# Reading a minibinder's interface with ThiS

Our target is the sulfur carrier protein ThiS from Vibrio caribbeanicus: MTLEKHLSSRVSERVDNNTVNILLNGESRQVHQNSSLYTLVKQEKLIDRGVVIAINNQIIPHHQWEQKLMVEGDNISIFQAIAGG

We begin with this 85-residue minibinder: QKSQRRQLLEVLKNLLKRLGANDAAREIENAEERGEEEEVVREVTEFAPKRLEDFDPGDPHGHRRSELEELLELAEIFEALVTAQ

Computed backbone of the complex, before any changes:
């Protein structure tokens, strides 16, 4: 009980270089603090059409991606029919 | 994969509620309980283009049109996921 609590806390404390931890389609990712969804789109090499992004089950329309900043603990879902790679 | 479909349906229901289509969102919730969400989402997909045409192209803010475009994209993605099974 106590050991697992310590490991969990230590993992959280290892955030460096002004990064935040997010979930991207269920997988942990670190992004720079103050990074927008548009930055994530470019990093994942997504096309603009046929892609929908939600944060915590709320759609973020395409026109808001440049202004929507990711924060610690955001659960981000990217929906796309074509897996780009 | 099943969790991505489930997340997509949650986002879809939330968007429908935001657009004032609470009856459609309720239909999807009921269909999920019966395992029949594929048929209901197909019905939403058939109606989404008609709702987009009802919007005035001169909408100065474009908020409802933007959300309807996201709905259409989300429904197309869902159908692609269902077809890939």
């Amino acid at each position: 009980m106590t050991l697992e609590k310590h490991l969990s806390s230590r993992v959280s404390e290892r955030v460096d270089n002004n990064t935040v931890n997010i979930l991207l389609n269920g997988e942990s990712r670190q992004v720079h603090q103050n990074s927008s969804l548009y930055t994530l789109v470019k990093q994942e090499k997504l096309i603009d059409r046929g892609v929908v992004i939600a944060i915590n089950n709320q759609i973020i329309p395409h026109h808001q991606w440049e202004q929507k900043l990711m924060v610690e603990g955001d659960n981000i879902s990217i929906f796309q029919a074509i897996a780009g790679g | 994969q099943k969790s991505q479909r489930r997340q997509l349906l949650e986002v879809l229901k939330n968007l429908l509620k935001r657009l004032g289509a609470n009856d459609a969102a309720r239909e999807i919730e009921n269909a999920e309980e019966r395992g029949e969400e594929e048929e209901v989402v197909r019905e939403v997909t058939e109606f989404a283009p008609k709702r987009l045409e009802d919007f005035d192209p001169g909408d100065p803010h474009g908020h409802r049109r933007s959300e309807l475009e996201e709905l259409l994209e989300l429904a197309e993605i869902f159908e692609a996921l269902v077809t890939a099974q």

The site combines the target's strand residues Val52, Ala54, Ser77 and Phe79, loop residues such as Asn57 and Ile59, and the helical His62 and His63. The binder meets it with helices 1 and 4. Every structure and binding effect here is inferred by computation, not observed. Each trial is compared with the incumbent, the best design so far.

## Trial 1: Gln7Phe

With Gln7Phe, predicted affinity is far lower. The binder's Gln7 hydrogen-bonds to the target's Ser77 and rests against Phe79. Phenylalanine cannot make that bond and needs more room, which may explain why no reliable pose emerges.

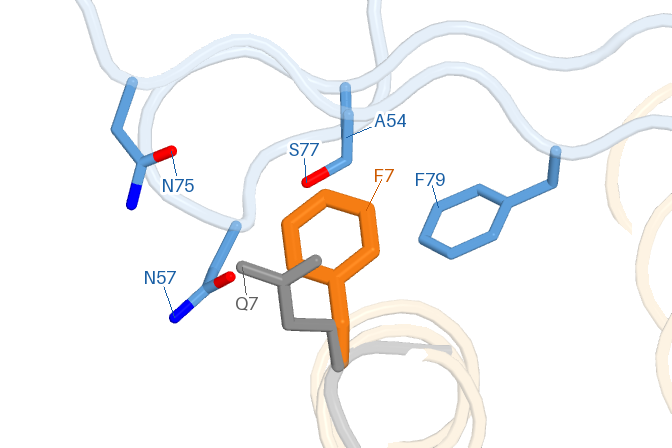
Gln7Phe, overlaid on the earlier pose near the target's Ser77 and Phe79, with the old side chain gray, the new one orange and target residues blue. These views use one predicted model apiece and draw its polar contacts as dashes; the description keeps to bonds found in a majority of the models.

## Trial 2: Glu73Ala/Ile77Leu

Glu73Ala/Ile77Leu decreases predicted affinity sharply. Both original helix 4 residues touch the target's Val52, and Ile77 also reaches Phe79 and Gln80. Shortening one and reshaping the other could loosen this packing, but the variant's placement is uncertain.

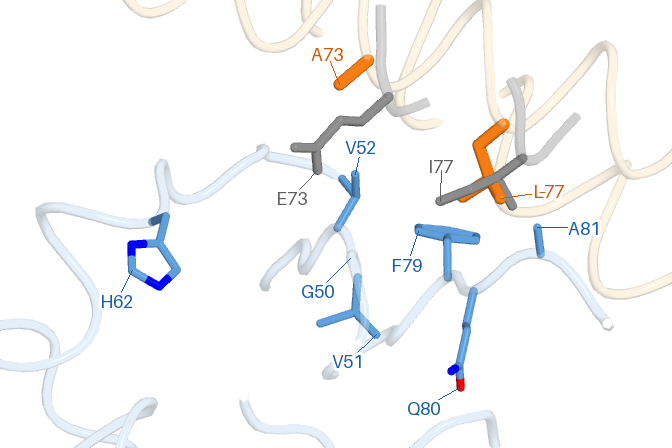
Glu73Ala/Ile77Leu near the target's Val52, Phe79 and Gln80.

## Trial 3: Gln4Leu/Gln7Val

For Gln4Leu/Gln7Val, predicted affinity is much lower. These glutamines flank the target's Phe79 and hydrogen-bond to its Ile78 backbone and Ser77, respectively. Hydrocarbon side chains can supply neither bond, a plausible reason the model finds no convincing arrangement.

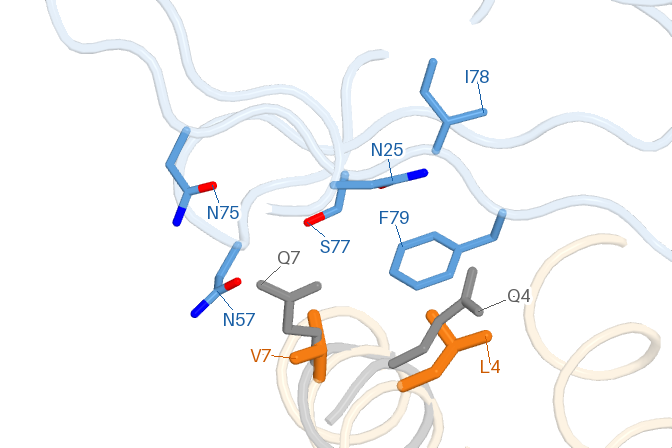
Gln4Leu/Gln7Val beside the target's Ser77, Ile78 and Phe79.

## Trial 4: Val11Phe/Arg18Leu

Val11Phe/Arg18Leu brings a large decrease in predicted affinity. The binder's Val11 nestles among the target's Ala54, Asn57, Ile59 and Phe79, where a ring may not fit. Leucine also cannot replace Arg18's hydrogen bond to the target's Gln58. We get no dependable pose, and either substitution could be responsible.

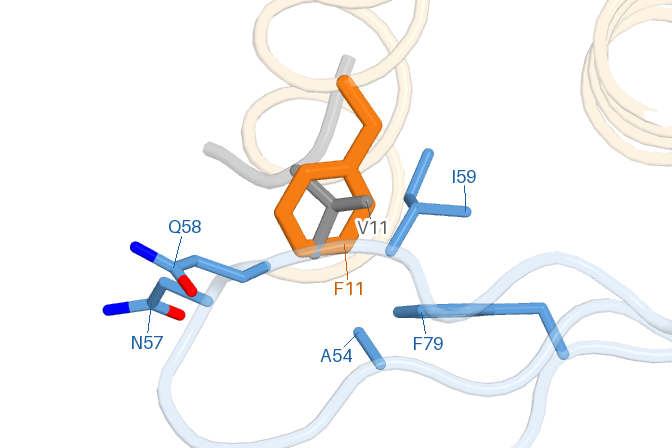
Val11Phe among the target's Ala54, Asn57, Ile59 and Phe79.

## Trial 5: Gln7Leu/Glu70Phe

With Gln7Leu/Glu70Phe, predicted affinity decreases steeply. The binder's Glu70 lies against the target's Ile59 and Pro61 and hydrogen-bonds to both the backbone and side chain of His62. Removing its carboxylate along with Gln7's amide probably costs polar anchors on both helices, though the resulting pose is unresolved.

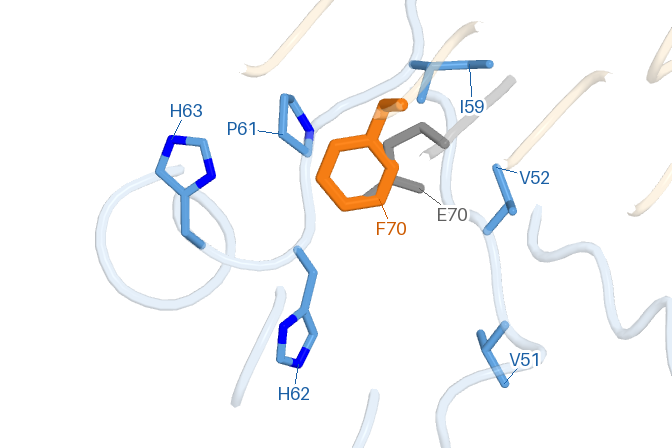
Glu70Phe near the target's Ile59, Pro61 and His62.

## Trial 6: Gln7Leu/Val11Ile

Gln7Leu/Val11Ile gives far lower predicted affinity. Leu7 still touches the target's Phe79 but loses the bond to Ser77. Ile11 no longer meets the target's Ala54, and the binder's Leu74 leaves Phe79. Adding hydrocarbon here seems to disturb the fit.

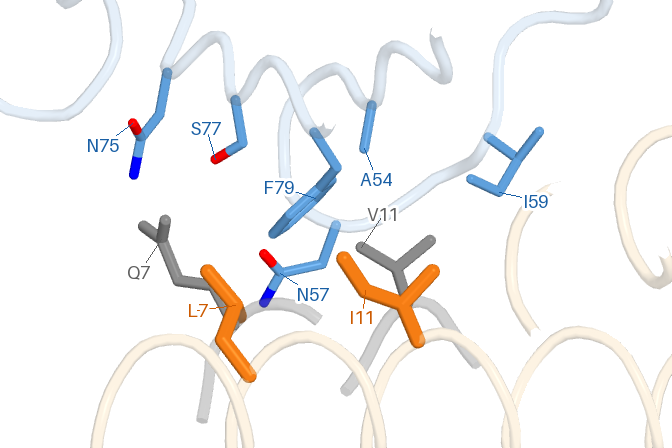
Gln7Leu/Val11Ile with the target's Ala54, Ser77 and Phe79.

## Trial 7: Val11Ile/Glu29Lys

Predicted affinity decreases with Val11Ile/Glu29Lys. Ile11 keeps valine's partners, while position 29, on helix 2, has no lasting target contact in either form. The binder's Leu74 trades the target's Phe79 for Ile59, and Arg18 gains a bond to the Ile59 backbone. These shifts offer no clear explanation.

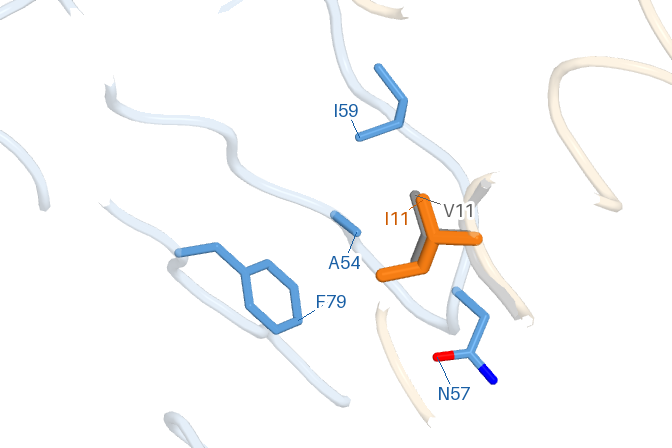
Val11Ile surrounded by the target's Ala54, Asn57, Ile59 and Phe79.

## Trial 8: Leu8Phe/Asn14Arg

Leu8Phe/Asn14Arg has lower predicted affinity. Phe8 keeps leucine's contact with the target's Phe79, but Arg14 merely leans on Asn57, whose backbone Asn14 hydrogen-bonded. The binder's Arg18 also loses its bond to Gln58, and Leu74 moves from Phe79 to Ile59. The longer arginine may suit this loop poorly.

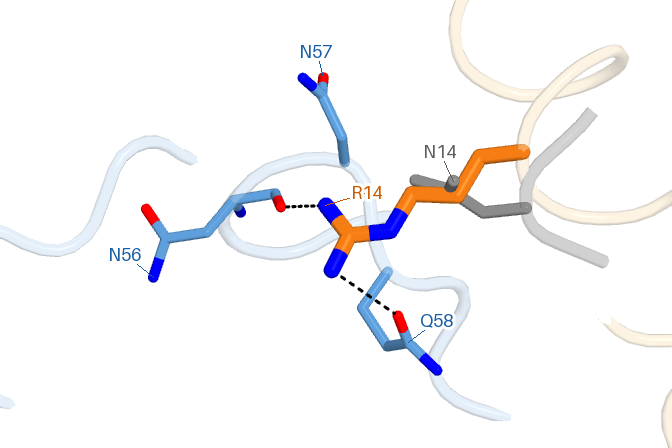
Asn14Arg beside the target's Asn57 and Gln58.

## Trial 9: Leu8Phe/Glu73Gln

For Leu8Phe/Glu73Gln, predicted affinity is lower. The new residues keep their respective target partners, Phe79 and Val52. Elsewhere, the binder's Glu70 loses Pro61 and the His62 backbone bond, and Arg18 releases Gln58. Leu8Phe appears in both this trial and the previous one, so its bulk is a suspect, though never tested alone.

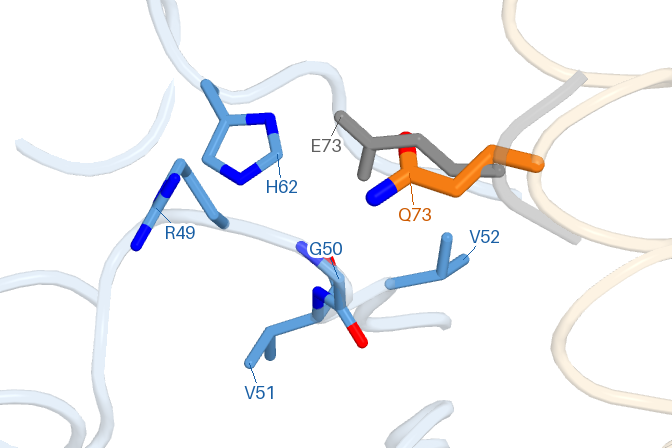
Glu73Gln near the target's Gly50, Val51 and Val52.

## Trial 10: Asn14Asp/Leu15Lys

Asn14Asp/Leu15Lys decreases predicted affinity. Aspartate lacks asparagine's hydrogen-bond donor and only grazes the target's Asn57. Lysine scarcely meets the target's Ile59, where leucine sat. The binder's Glu70 also loses its bonds to His62, suggesting that these new charges unsettle more than their immediate surroundings.

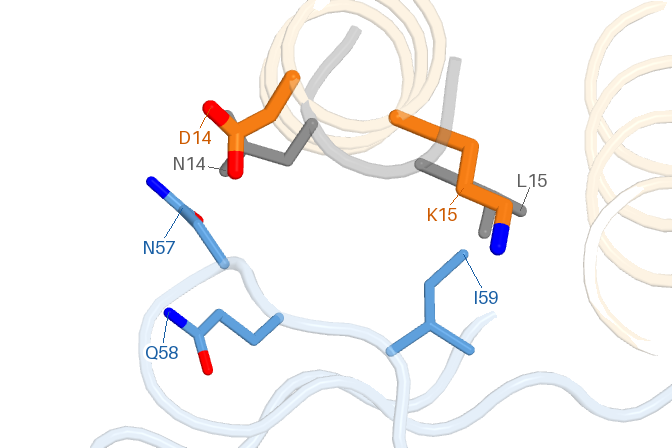
Asn14Asp/Leu15Lys alongside the target's Asn57, Gln58 and Ile59.

## Trial 11: Arg5Ile

With Arg5Ile, predicted affinity increases. Neither side chain at this helix 1 position makes sustained contact with the target, so the contacts cannot tell us why. An effect within the binder is possible. This variant becomes the incumbent.

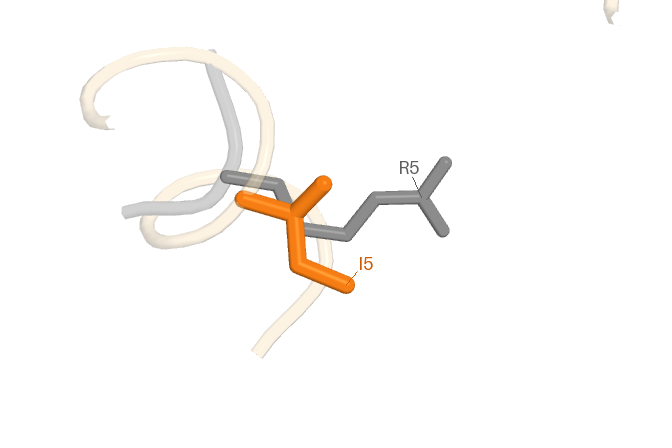
Arg5Ile, with no target residue close enough to draw.

## Trial 12: Ile77Ser

Ile77Ser leaves predicted affinity far lower. In the incumbent, the binder's Ile77 spans the target's Val51, Val52, Phe79 and Gln80. Small, polar serine probably cannot cover that largely greasy surface, and no trustworthy pose remains.

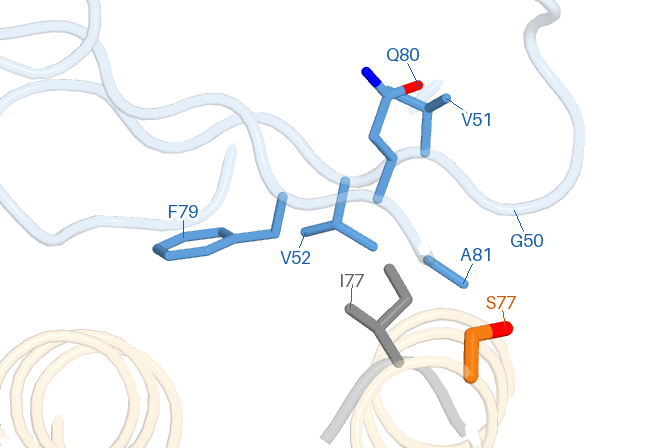
Ile77Ser, overlaid on the earlier pose near the target's Val51, Val52, Phe79 and Gln80.

## Trial 13: Val11Gln

Predicted affinity decreases greatly with Val11Gln. The binder's valine fits a mostly nonpolar niche lined by the target's Ala54, Ile59 and Phe79. A longer side chain with an amide may find neither room nor bonding partners there. The model cannot place this variant reliably.

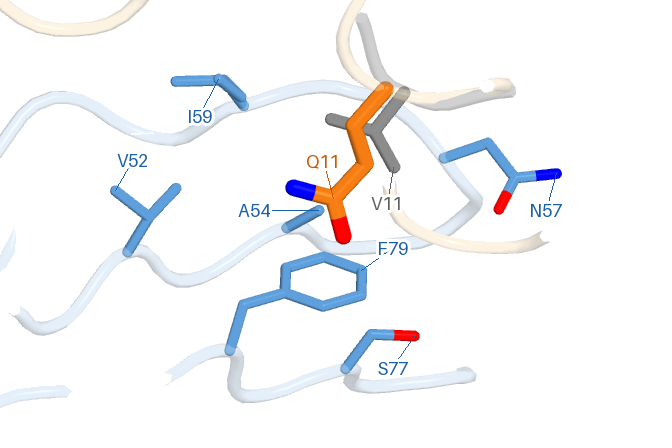
Val11Gln, overlaid on the earlier pose among the target's Ala54, Asn57, Ile59 and Phe79.

## Trial 14: Val11Arg

Val11Arg gives much lower predicted affinity, again without a settled pose. Arginine would bring still more length, plus a charge, to valine's niche. Together, these single substitutions suggest that the position needs something compact and nonpolar.

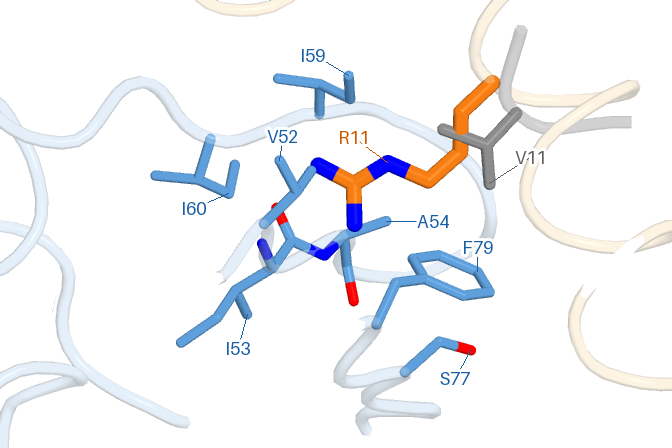
Val11Arg, overlaid on the earlier pose near the target's Ala54, Ile59 and Phe79.

## Trial 15: Asp56Arg/Glu73Leu

For Asp56Arg/Glu73Leu, predicted affinity is higher. The incumbent's Glu73 only brushes the target's Gly50, Val51, Val52 and His62, whereas leucine settles against the first three. A hydrophobic side chain plausibly suits these valines better than a carboxylate. The binder's loop position 56 makes no persistent target contact, but its charge reversal could still contribute. We carry both forward.

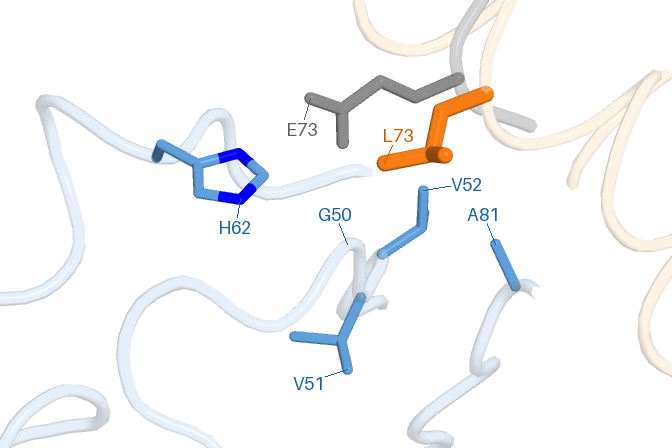
Asp56Arg/Glu73Leu, showing position 73 beside the target's Gly50, Val51 and Val52.

## Trial 16: Leu15Ala/Glu67Leu

Leu15Ala/Glu67Leu increases predicted affinity. Ala15 largely gives up leucine's contact with the target's Ile59, while Leu67 takes it up, where Glu67 had no steady partner. Helix 4 thus seems to take over this packing from helix 1, with Ser66 also gaining the target's Pro61 and Glu70 lying against His62.

The binder's Gln7 loses its bond to Ser77, Asn14 swaps its Asn57 backbone bond for packing, and Leu73 leaves Val51. Those particular contacts therefore appear dispensable. Both substitutions join the incumbent, with neither earning separate credit.

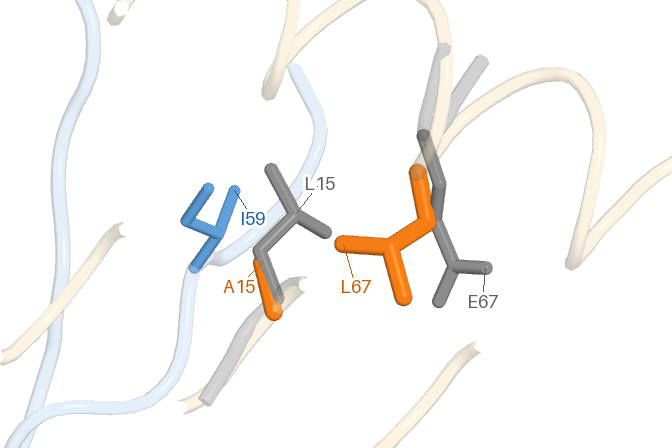
Leu15Ala/Glu67Leu around the target's Ile59.

## Trial 17: Val11Ile/Ala80Gln

With Val11Ile/Ala80Gln, predicted affinity is essentially unchanged. Ile11 retains valine's partners. The binder's Ala80 hardly reaches the target's Ala81, while its new glutamine contacts Ala81 and Ile82 and hydrogen-bonds to the Ile82 backbone. However, the binder's Glu70 loses its His62 side-chain bond and Ile77 leaves Val52. Gains and losses may cancel, and the incumbent stays.

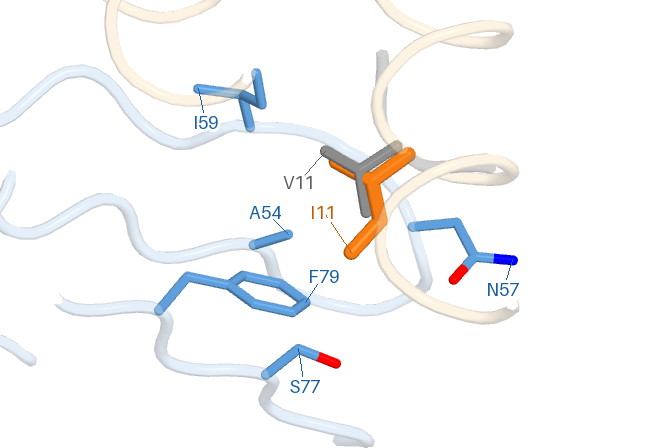
Val11Ile with the target's Ala54, Asn57, Ile59 and Phe79.

## The resulting design

The best design carries Arg5Ile/Leu15Ala/Asp56Arg/Glu67Leu/Glu73Leu: QKSQIRQLLEVLKNALKRLGANDAAREIENAEERGEEEEVVREVTEFAPKRLEDFRPGDPHGHRRSLLEELLLLAEIFEALVTAQ

Its predicted affinity is far higher than at the start, and its interface is modelled with confidence.

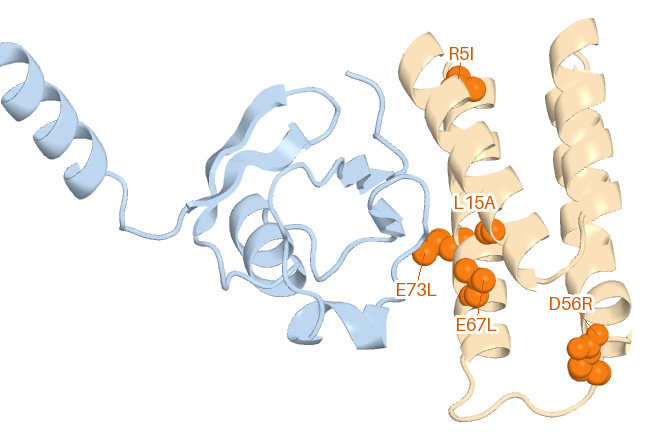
The final complex, with the target pale blue, the binder pale orange and the substituted side chains as orange spheres.

## What this target wants

The predictions favor a close-fitting hydrophobic cover for the target's Val52, Ile59 and Phe79. On the binder, that means a compact Val11 at the center, supported by Leu8, Leu74 and Ile77, with leucines at 67 and 73 extending the patch. Isoleucine at 11 can be tolerated but shows no advantage.

Around that patch, they favor keeping polar partners. In the final model, the binder's Glu70 hydrogen-bonds to the target's His62, Gln7 to Asn57 and Arg18 to the Ile59 backbone, while Gln4 and Asn14 rest against Phe79 and Asn57.

They argue against long polar or charged residues at binder position 11, a small polar one at 77, and hydrophobic replacements for Gln7. Aromatic rings at 8, 11 and 70 also look unpromising, although each was tried only alongside another substitution.